Nanobody design against a bacterial nitrogen fixation protein

The target was a nitrogen fixation protein from bacteria. Its site comprised a helix bearing both charged and hydrophobic side chains, the loops on either side, and part of a second helix.

Target sequence: MADLTCPSARAAPGAKLIGTLGADGRVKPLRTPLEVDADFIARAKRQGEPEARMRFAAPCAQGGCGHWTGQACGLIDRVLDHIATLPQDVRAKTLPPCTIRGDCRWYHQTGAEACRSCDLVVRLPAEPVAAE

Starting nanobody (VHH): QVQLVESGGGLVQAGGSLRLSCAASGIDISYVRMAWYRQDPGKQRALVARIYRSGSTEYDDSVKGRFTISRDNAKNTVHLQMNSLKPEDTAVYYCNALDYRDSTQYWGQGTQVTVSS

Structure prediction before any mutation:
Amino acid sequence: MADLTCPSARAAPGAKLIGTLGADGRVKPLRTPLEVDADFIARAKRQGEPEARMRFAAPCAQGGCGHWTGQACGLIDRVLDHIATLPQDVRAKTLPPCTIRGDCRWYHQTGAEACRSCDLVVRLPAEPVAAE
Amino acid sequence: QVQLVESGGGLVQAGGSLRLSCAASGIDISYVRMAWYRQDPGKQRALVARIYRSGSTEYDDSVKGRFTISRDNAKNTVHLQMNSLKPEDTAVYYCNALDYRDSTQYWGQGTQVTVSS
């Protein structure tokens, strides 16, 4: 199985910061991803959960992720179902710029439809699956 | 032109089983999300089960452990295996397809399932 990247990973040392939440409620991509360390994460947590305002990328944890269904990322499946209930014009009309698309778990799994909705996804703080 | 045609409904005693089938034409189901809904008289359709393009499945709590949704991409069909049927499962069941590209939903004509006590 190819080694794929989660585009909405937890804030953890070694992850790459790839975007931040804009005033319109959408994630704005950074031009250049920033690898974050423990000090960055600790400072960010003083202002609330980083995932609520920042988008991180890291290797897909598959079974180590609470969203993994045993076969696939369940988060993007549920997101696309929800997005389908919204007006068509909330989604990007073309593929937006993306620094990780070639190895992206969501792109590999669902194609361009994930990318057209990606900036609408804000990872909620959820109870982690125990590390293995 | 997309068509979804359900079959396999009917009358069955409580505790019995039925297998619903949904044959699709005009759309390749391997690229879309498929689902089964039910409708009671006077109510809106309610989700029973869905199967994502990825193969992942989700079920309404009332049918977990008793119903199984599956797809056969080679035959362009989706199935709902309904075991341990209860009178409360009596409804018209509809096959549904969702195309994420344009949010178009397609519906079948429905098939009646009746579970006698």

All structures and binding outcomes here were computed, not measured. Numbering is sequential along each chain, with no antibody scheme applied.

In the starting model, binder Arg33 (CDR1) and Arg50 (CDR2) formed salt bridges with target Asp81, while CDR3 reached target Leu80, Ala84, Arg91 and Glu113. Each step applied script-chosen replacements to the best binder so far, the incumbent, and was compared with it.

1. Y52H and S54M altered CDR2, where Tyr52 had rested against target Asp77 and Asp81, and Ser54 had hydrogen-bonded to target Asp77 and touched Gln109. The pair was predicted to diminish binding, and the starting design stayed. No reliable pose emerged, so contacts could not explain the loss.

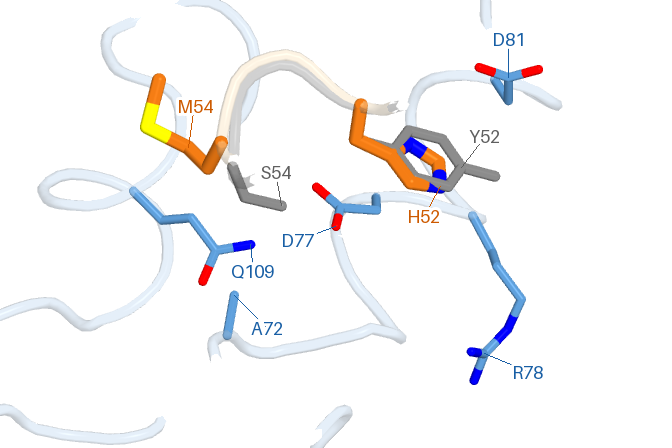
Y52H and S54M overlaid on the earlier pose, with old side chains gray, new ones orange, and target Asp77, Asp81 and Gln109 blue. Dashes in these pictures mark polar contacts in a single prediction; the text counts only contacts that most of the models share.

2. E58D shortened a CDR2 residue that had grazed target Arg78, and S103R replaced a CDR3 serine that had touched target Ala84 and hydrogen-bonded to Arg91. A large predicted gain made this the incumbent. Binder Arg103 hydrogen-bonded to the target backbone at Ala84, Leu86 and Gln88 and lay against Ala84, Asp89 and Arg91, while Asp58 still only grazed its partner. Arginine can donate several hydrogen bonds to the carbonyls exposed where a helix ends, a plausible source of the gain, although neither replacement was tested alone.

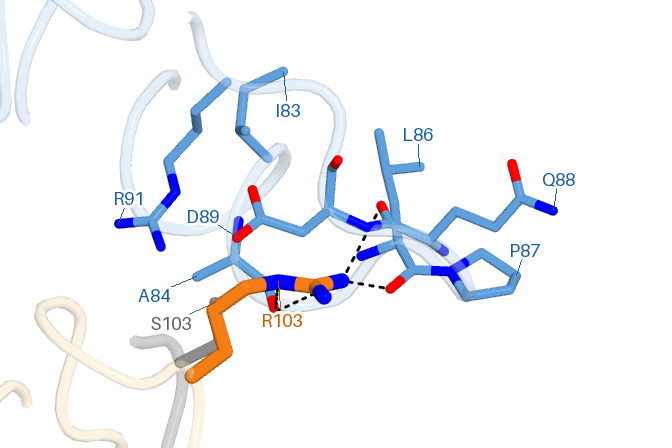
S103R beside target Ala84, Leu86, Gln88, Asp89 and Arg91.

3. Y100K and R101V changed two CDR3 residues whose backbones had hydrogen-bonded to target Arg91; Tyr100 had also leaned on target Leu80, Asp81 and Ala84. The result was a predicted loss, and neither was kept. Both backbone bonds survived, but Lys100 packed only against target Leu80, and binder Ser56 lost its bond to target Asp77. Reduced coverage of the helix may have contributed.

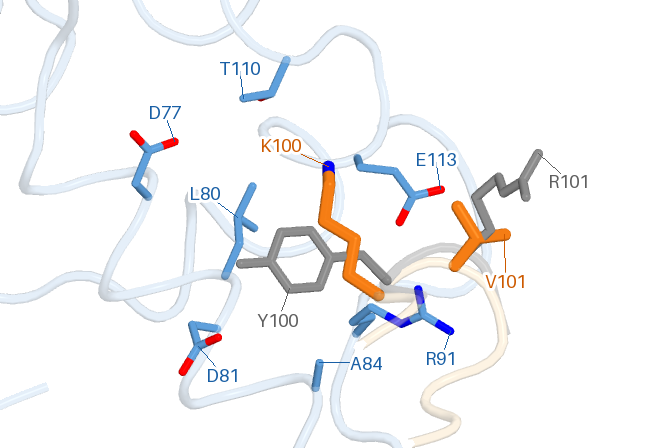
Y100K and R101V with target Leu80, Asp81, Ala84 and Arg91.

4. R33V replaced an arginine paired with target Asp81, and Y52W enlarged a ring that had lain across target Asp77, Arg78 and Asp81. Together they were predicted to diminish binding sharply, and the incumbent stood. The variant could not be placed with confidence. Removing a positive charge beside the aspartate was a possible cause, as was crowding by tryptophan.

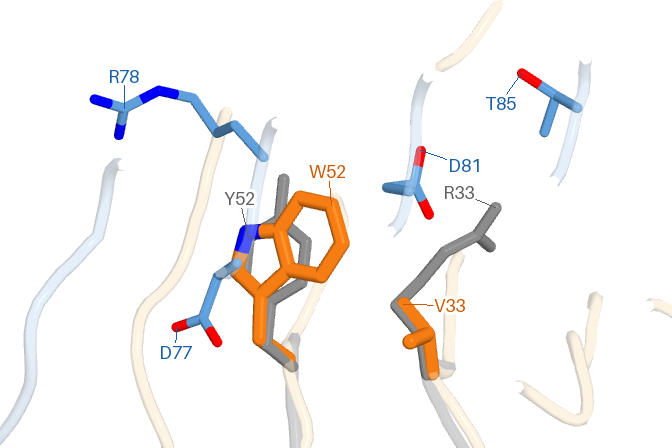
R33V and Y52W overlaid on the earlier pose, near target Asp77, Arg78 and Asp81.

5. R50Y and L98Y introduced two tyrosines. Arg50 had formed a salt bridge with target Asp81, and Leu98 had sat against target Asp81 and Ala84. The predicted loss was large, and both were dropped. With no dependable pose, lost charge pairing and excess bulk against the helix remained conjectures.

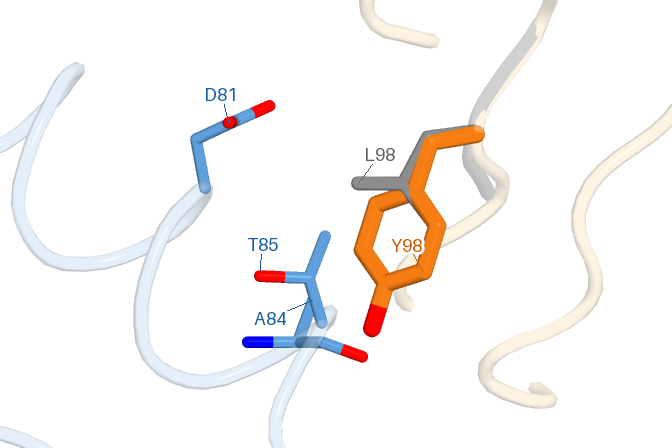
L98Y overlaid on the earlier pose, near target Asp81, Ala84 and Thr85.

6. Y52N and Y100K exchanged two rings for polar side chains. Tyr52 had covered target Asp77, Arg78 and Asp81, and Tyr100 had covered target Leu80, Asp81 and Ala84. This was predicted to diminish binding greatly, leaving the incumbent in place. The new contacts were too uncertain to read, though giving up both rings may have left too little packing on the helix.

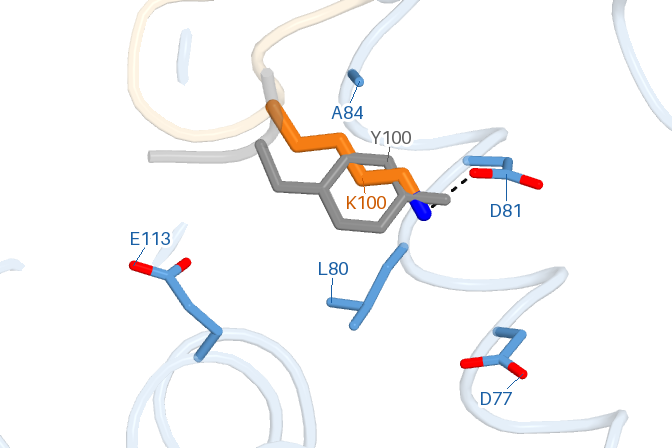
Y100K with target Asp77, Leu80, Asp81 and Ala84.

7. S54N and S56R enlarged two CDR2 serines. Both had hydrogen-bonded to target Asp77, and Ser56 also to target Thr69. A large predicted loss followed, and the pair was discarded. Asn54 kept the bond to target Asp77, but Arg56 made neither of its predecessor's bonds and came close to target Arg78. Charge repulsion and the missing hydrogen bonds probably both counted.

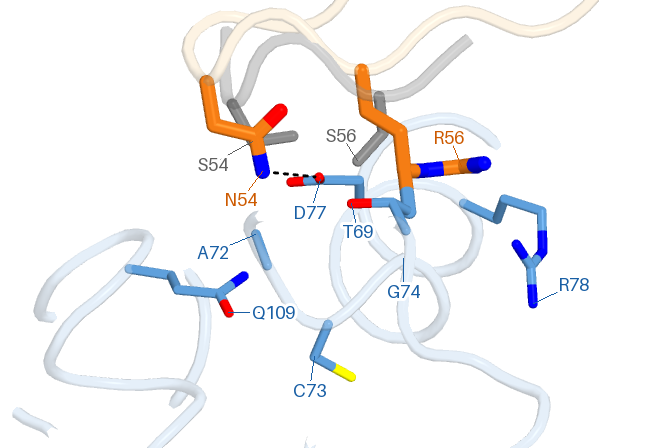
S54N and S56R among target Thr69, Asp77, Arg78 and Gln109.

8. R33Y and L98F placed aromatic rings where Arg33 had paired with target Asp81 and Leu98 had touched target Asp81 and Ala84. They were predicted to diminish binding substantially and were not retained. No trustworthy pose was found. As in step 5, losing an arginine coincided with enlarging binder position 98, so the two effects could not be separated.

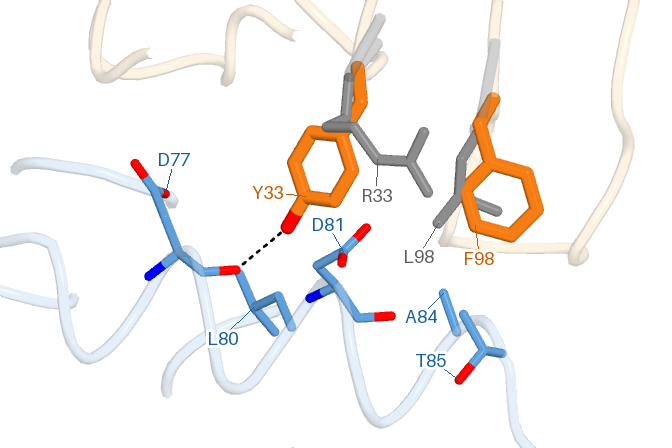
R33Y and L98F with target Asp81, Ala84 and Thr85.

9. Y52P and D58M replaced the tyrosine spanning target Asp77, Arg78 and Asp81 and the aspartate just within reach of target Arg78. The outcome was a predicted loss, so the incumbent remained. Met58 settled against target Arg78, but Pro52 touched only target Asp77, and binder Ser56 lost its bond to that residue. The methionine contact apparently did not make up for these changes.

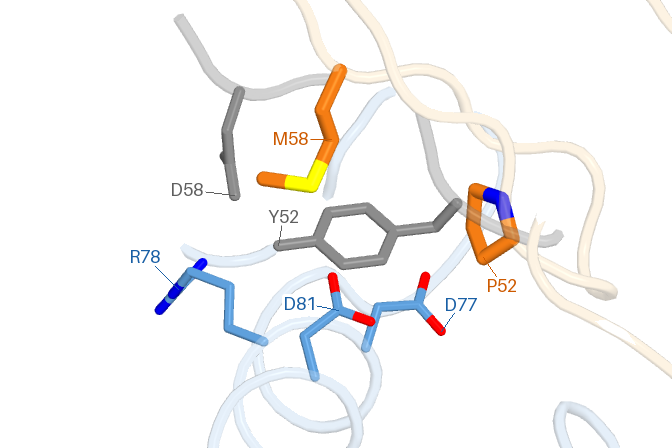
Y52P and D58M beside target Asp77, Arg78 and Asp81.

10. Y52H and Y100R changed the two tyrosines flanking target Asp81. Tyr52 had also contacted target Asp77 and Arg78, and Tyr100 target Leu80 and Ala84. The pair was predicted to boost binding and was carried forward. Arg100 formed salt bridges with target Asp77, Asp81 and Glu113, and His52 hydrogen-bonded to target Asp81, while binder Arg33 and Arg50 lost their bridges to it. A positive charge within this acidic cluster likely helped. Y52H had also featured in the loss at step 1, suggesting that the accompanying replacement mattered.

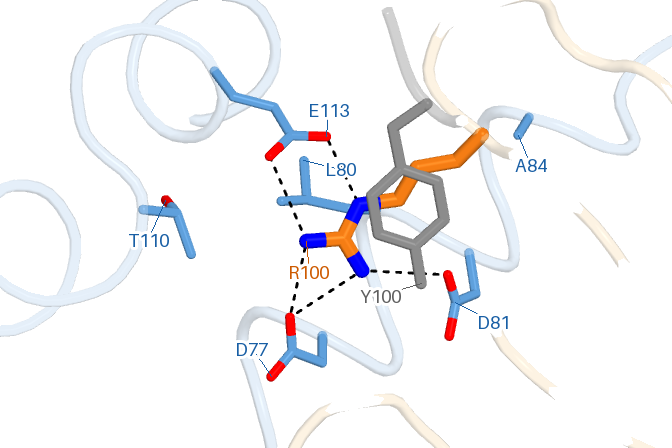
Y100R with target Asp77, Leu80, Asp81 and Glu113.

11. R33N and R53K replaced two arginines: Arg33 had by now only rested against target Asp81, while Arg53 had formed a salt bridge with target Glu113. The variant was set aside after a large predicted loss. Asn33 hydrogen-bonded to target Asp81 and Lys53 kept the bridge, though binder Thr57 lost its backbone bond to target Arg78. With other contacts both gained and lost, the interface did not explain so large a drop.

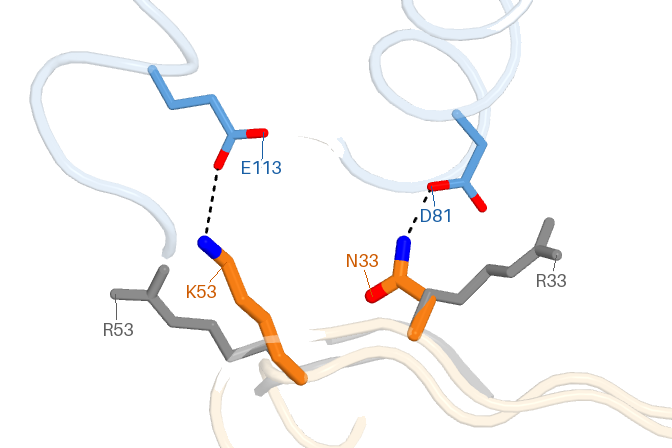
R33N and R53K near target Asp81 and Glu113, with the old binder laid onto the new pose.

12. L98I and R101F altered CDR3, where Leu98 had contacted target Asp81, Ala84 and Thr85, and the Arg101 backbone had bonded to target Arg91. They were predicted to diminish binding markedly, and the incumbent held. Ile98 no longer reached target Asp81, and Phe101 traded the backbone bond for contact with target Glu113. Isoleucine's branching may have fitted the helix less well, and removing a positive charge near an acidic surface may have added to the cost.

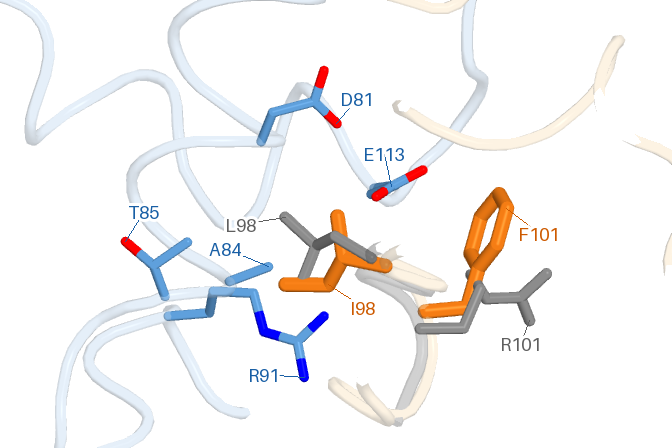
L98I and R101F with target Asp81, Ala84, Thr85, Arg91 and Glu113.

13. S56G and R103S shortened two side chains. Ser56 had only brushed target Thr69, Gly74 and Arg78, whereas Arg103 had bonded to the target backbone at Leu86 and Gln88 and touched Ala84 and Asp89. This gave a predicted loss, and neither was adopted. Ser103 bonded only to the backbone of target Ala84, and binder Arg101 lost its bond to target Arg91. Serine seemed too short to reach along the loop, consistent with step 2, though glycine's flexibility could also have contributed.

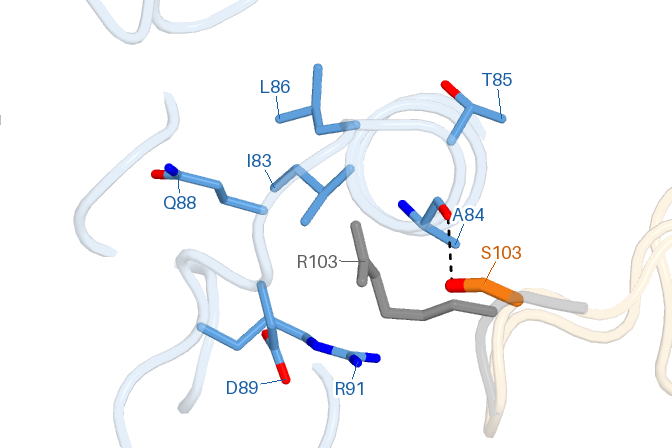
R103S beside target Ala84, Leu86, Gln88 and Arg91.

14. R33D and H52D introduced two aspartates. Arg33 had touched target Asp81, and His52 had hydrogen-bonded to it and contacted target Arg78. The predicted loss was large, and the incumbent was unchanged. No pose was reliable, but repulsion from target Asp77 and Asp81 was a reasonable inference.

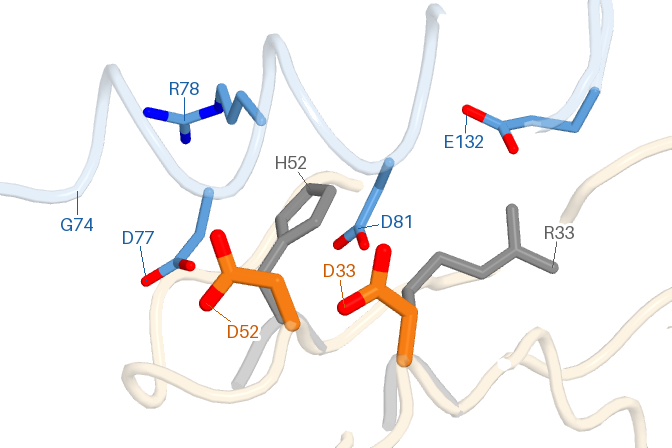
R33D and H52D overlaid on the earlier pose, near target Asp77, Arg78 and Asp81.

15. H52Y and R103S restored two starting residues. His52 had bonded to target Asp81, and Arg103 to the target backbone at Leu86 and Gln88. The combination was predicted to diminish binding steeply and was rejected. Tyr52 lay across the helix without the hydrogen bond, and Ser103 again reached only target Ala84, although binder Arg33 regained its salt bridge. The loss shared with step 13 pointed toward a role for Arg103, without isolating it.

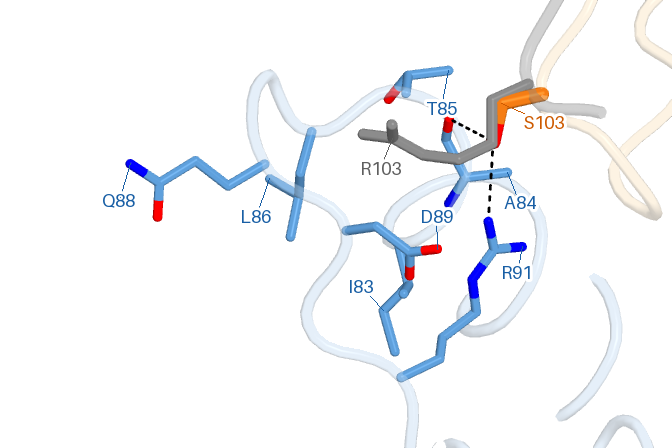
R103S with target Ala84, Leu86, Gln88 and Asp89.

16. T57W replaced a CDR2 threonine whose backbone had bonded to target Arg78, and R100K replaced the arginine bridging target Asp77, Asp81 and Glu113. The pair was predicted to boost binding, and the variant became the incumbent. Trp57 lay against target Thr69 and Gly70, its backbone bonding to the former. Lys100 lacked the salt bridges but bonded to the backbone of target Asp77 and ran along Leu80, Asp81 and Ala84. Binder Arg33 and Arg50 regained their bridges to target Asp81, while binder His52 lost its hydrogen bond there. Added loop packing and the restored bridges may have outweighed what was lost; lysine, also present in the losses at steps 3 and 6, could not be credited alone.

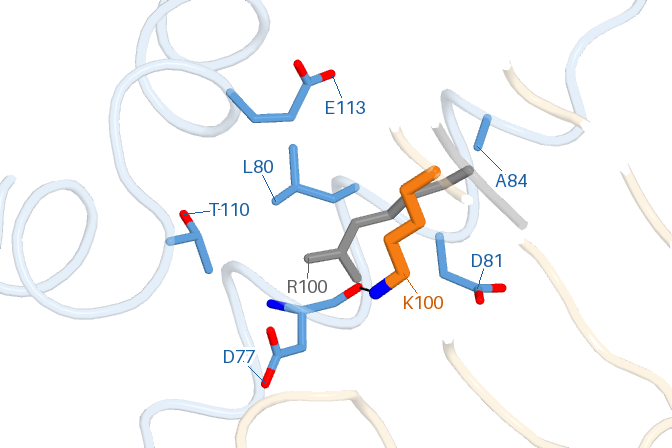
R100K with target Asp77, Leu80, Asp81, Ala84 and Glu113.

The best design overall came from step 16. It carried Y52H, T57W, E58D, Y100K and S103R, and showed a large predicted gain over the start, with a confidently modelled interface.

Final sequence: QVQLVESGGGLVQAGGSLRLSCAASGIDISYVRMAWYRQDPGKQRALVARIHRSGSWDYDDSVKGRFTISRDNAKNTVHLQMNSLKPEDTAVYYCNALDKRDRTQYWGQGTQVTVSS

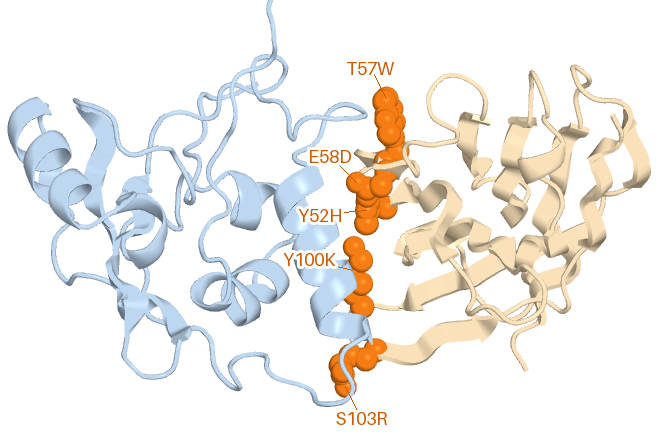
The whole final complex, with the target pale blue, the binder pale orange, and side chains that differ from the start as orange spheres.

The predictions favored a binder that surrounded target Asp81 with positive charge. Binder Arg33 and Arg50 supplied the salt bridges, and every variant replacing either showed a large predicted loss, always alongside a second replacement. The leading designs paired His52 with a long, positive side chain at binder position 100, able to lie along target Leu80 and reach Asp77. Binder Leu98 covered the helix at target Asp81 and Ala84.

At one end of that helix, the models favored binder Arg103, long enough to hydrogen-bond to the target backbone at Ala84, Leu86 and Gln88. Toward the other, they favored small hydrogen-bonding residues, binder Ser54 and Ser56, beside target Asp77. Binder Trp57 against the target's Thr69 loop and binder Asp58, finally salt-bridged to target Arg78, completed the interface.

The changes to avoid, as far as paired replacements could show, were acidic residues facing target Asp81, a positive charge at binder position 56 near target Arg78, aromatic or beta-branched residues at binder position 98, and a short side chain at binder position 103.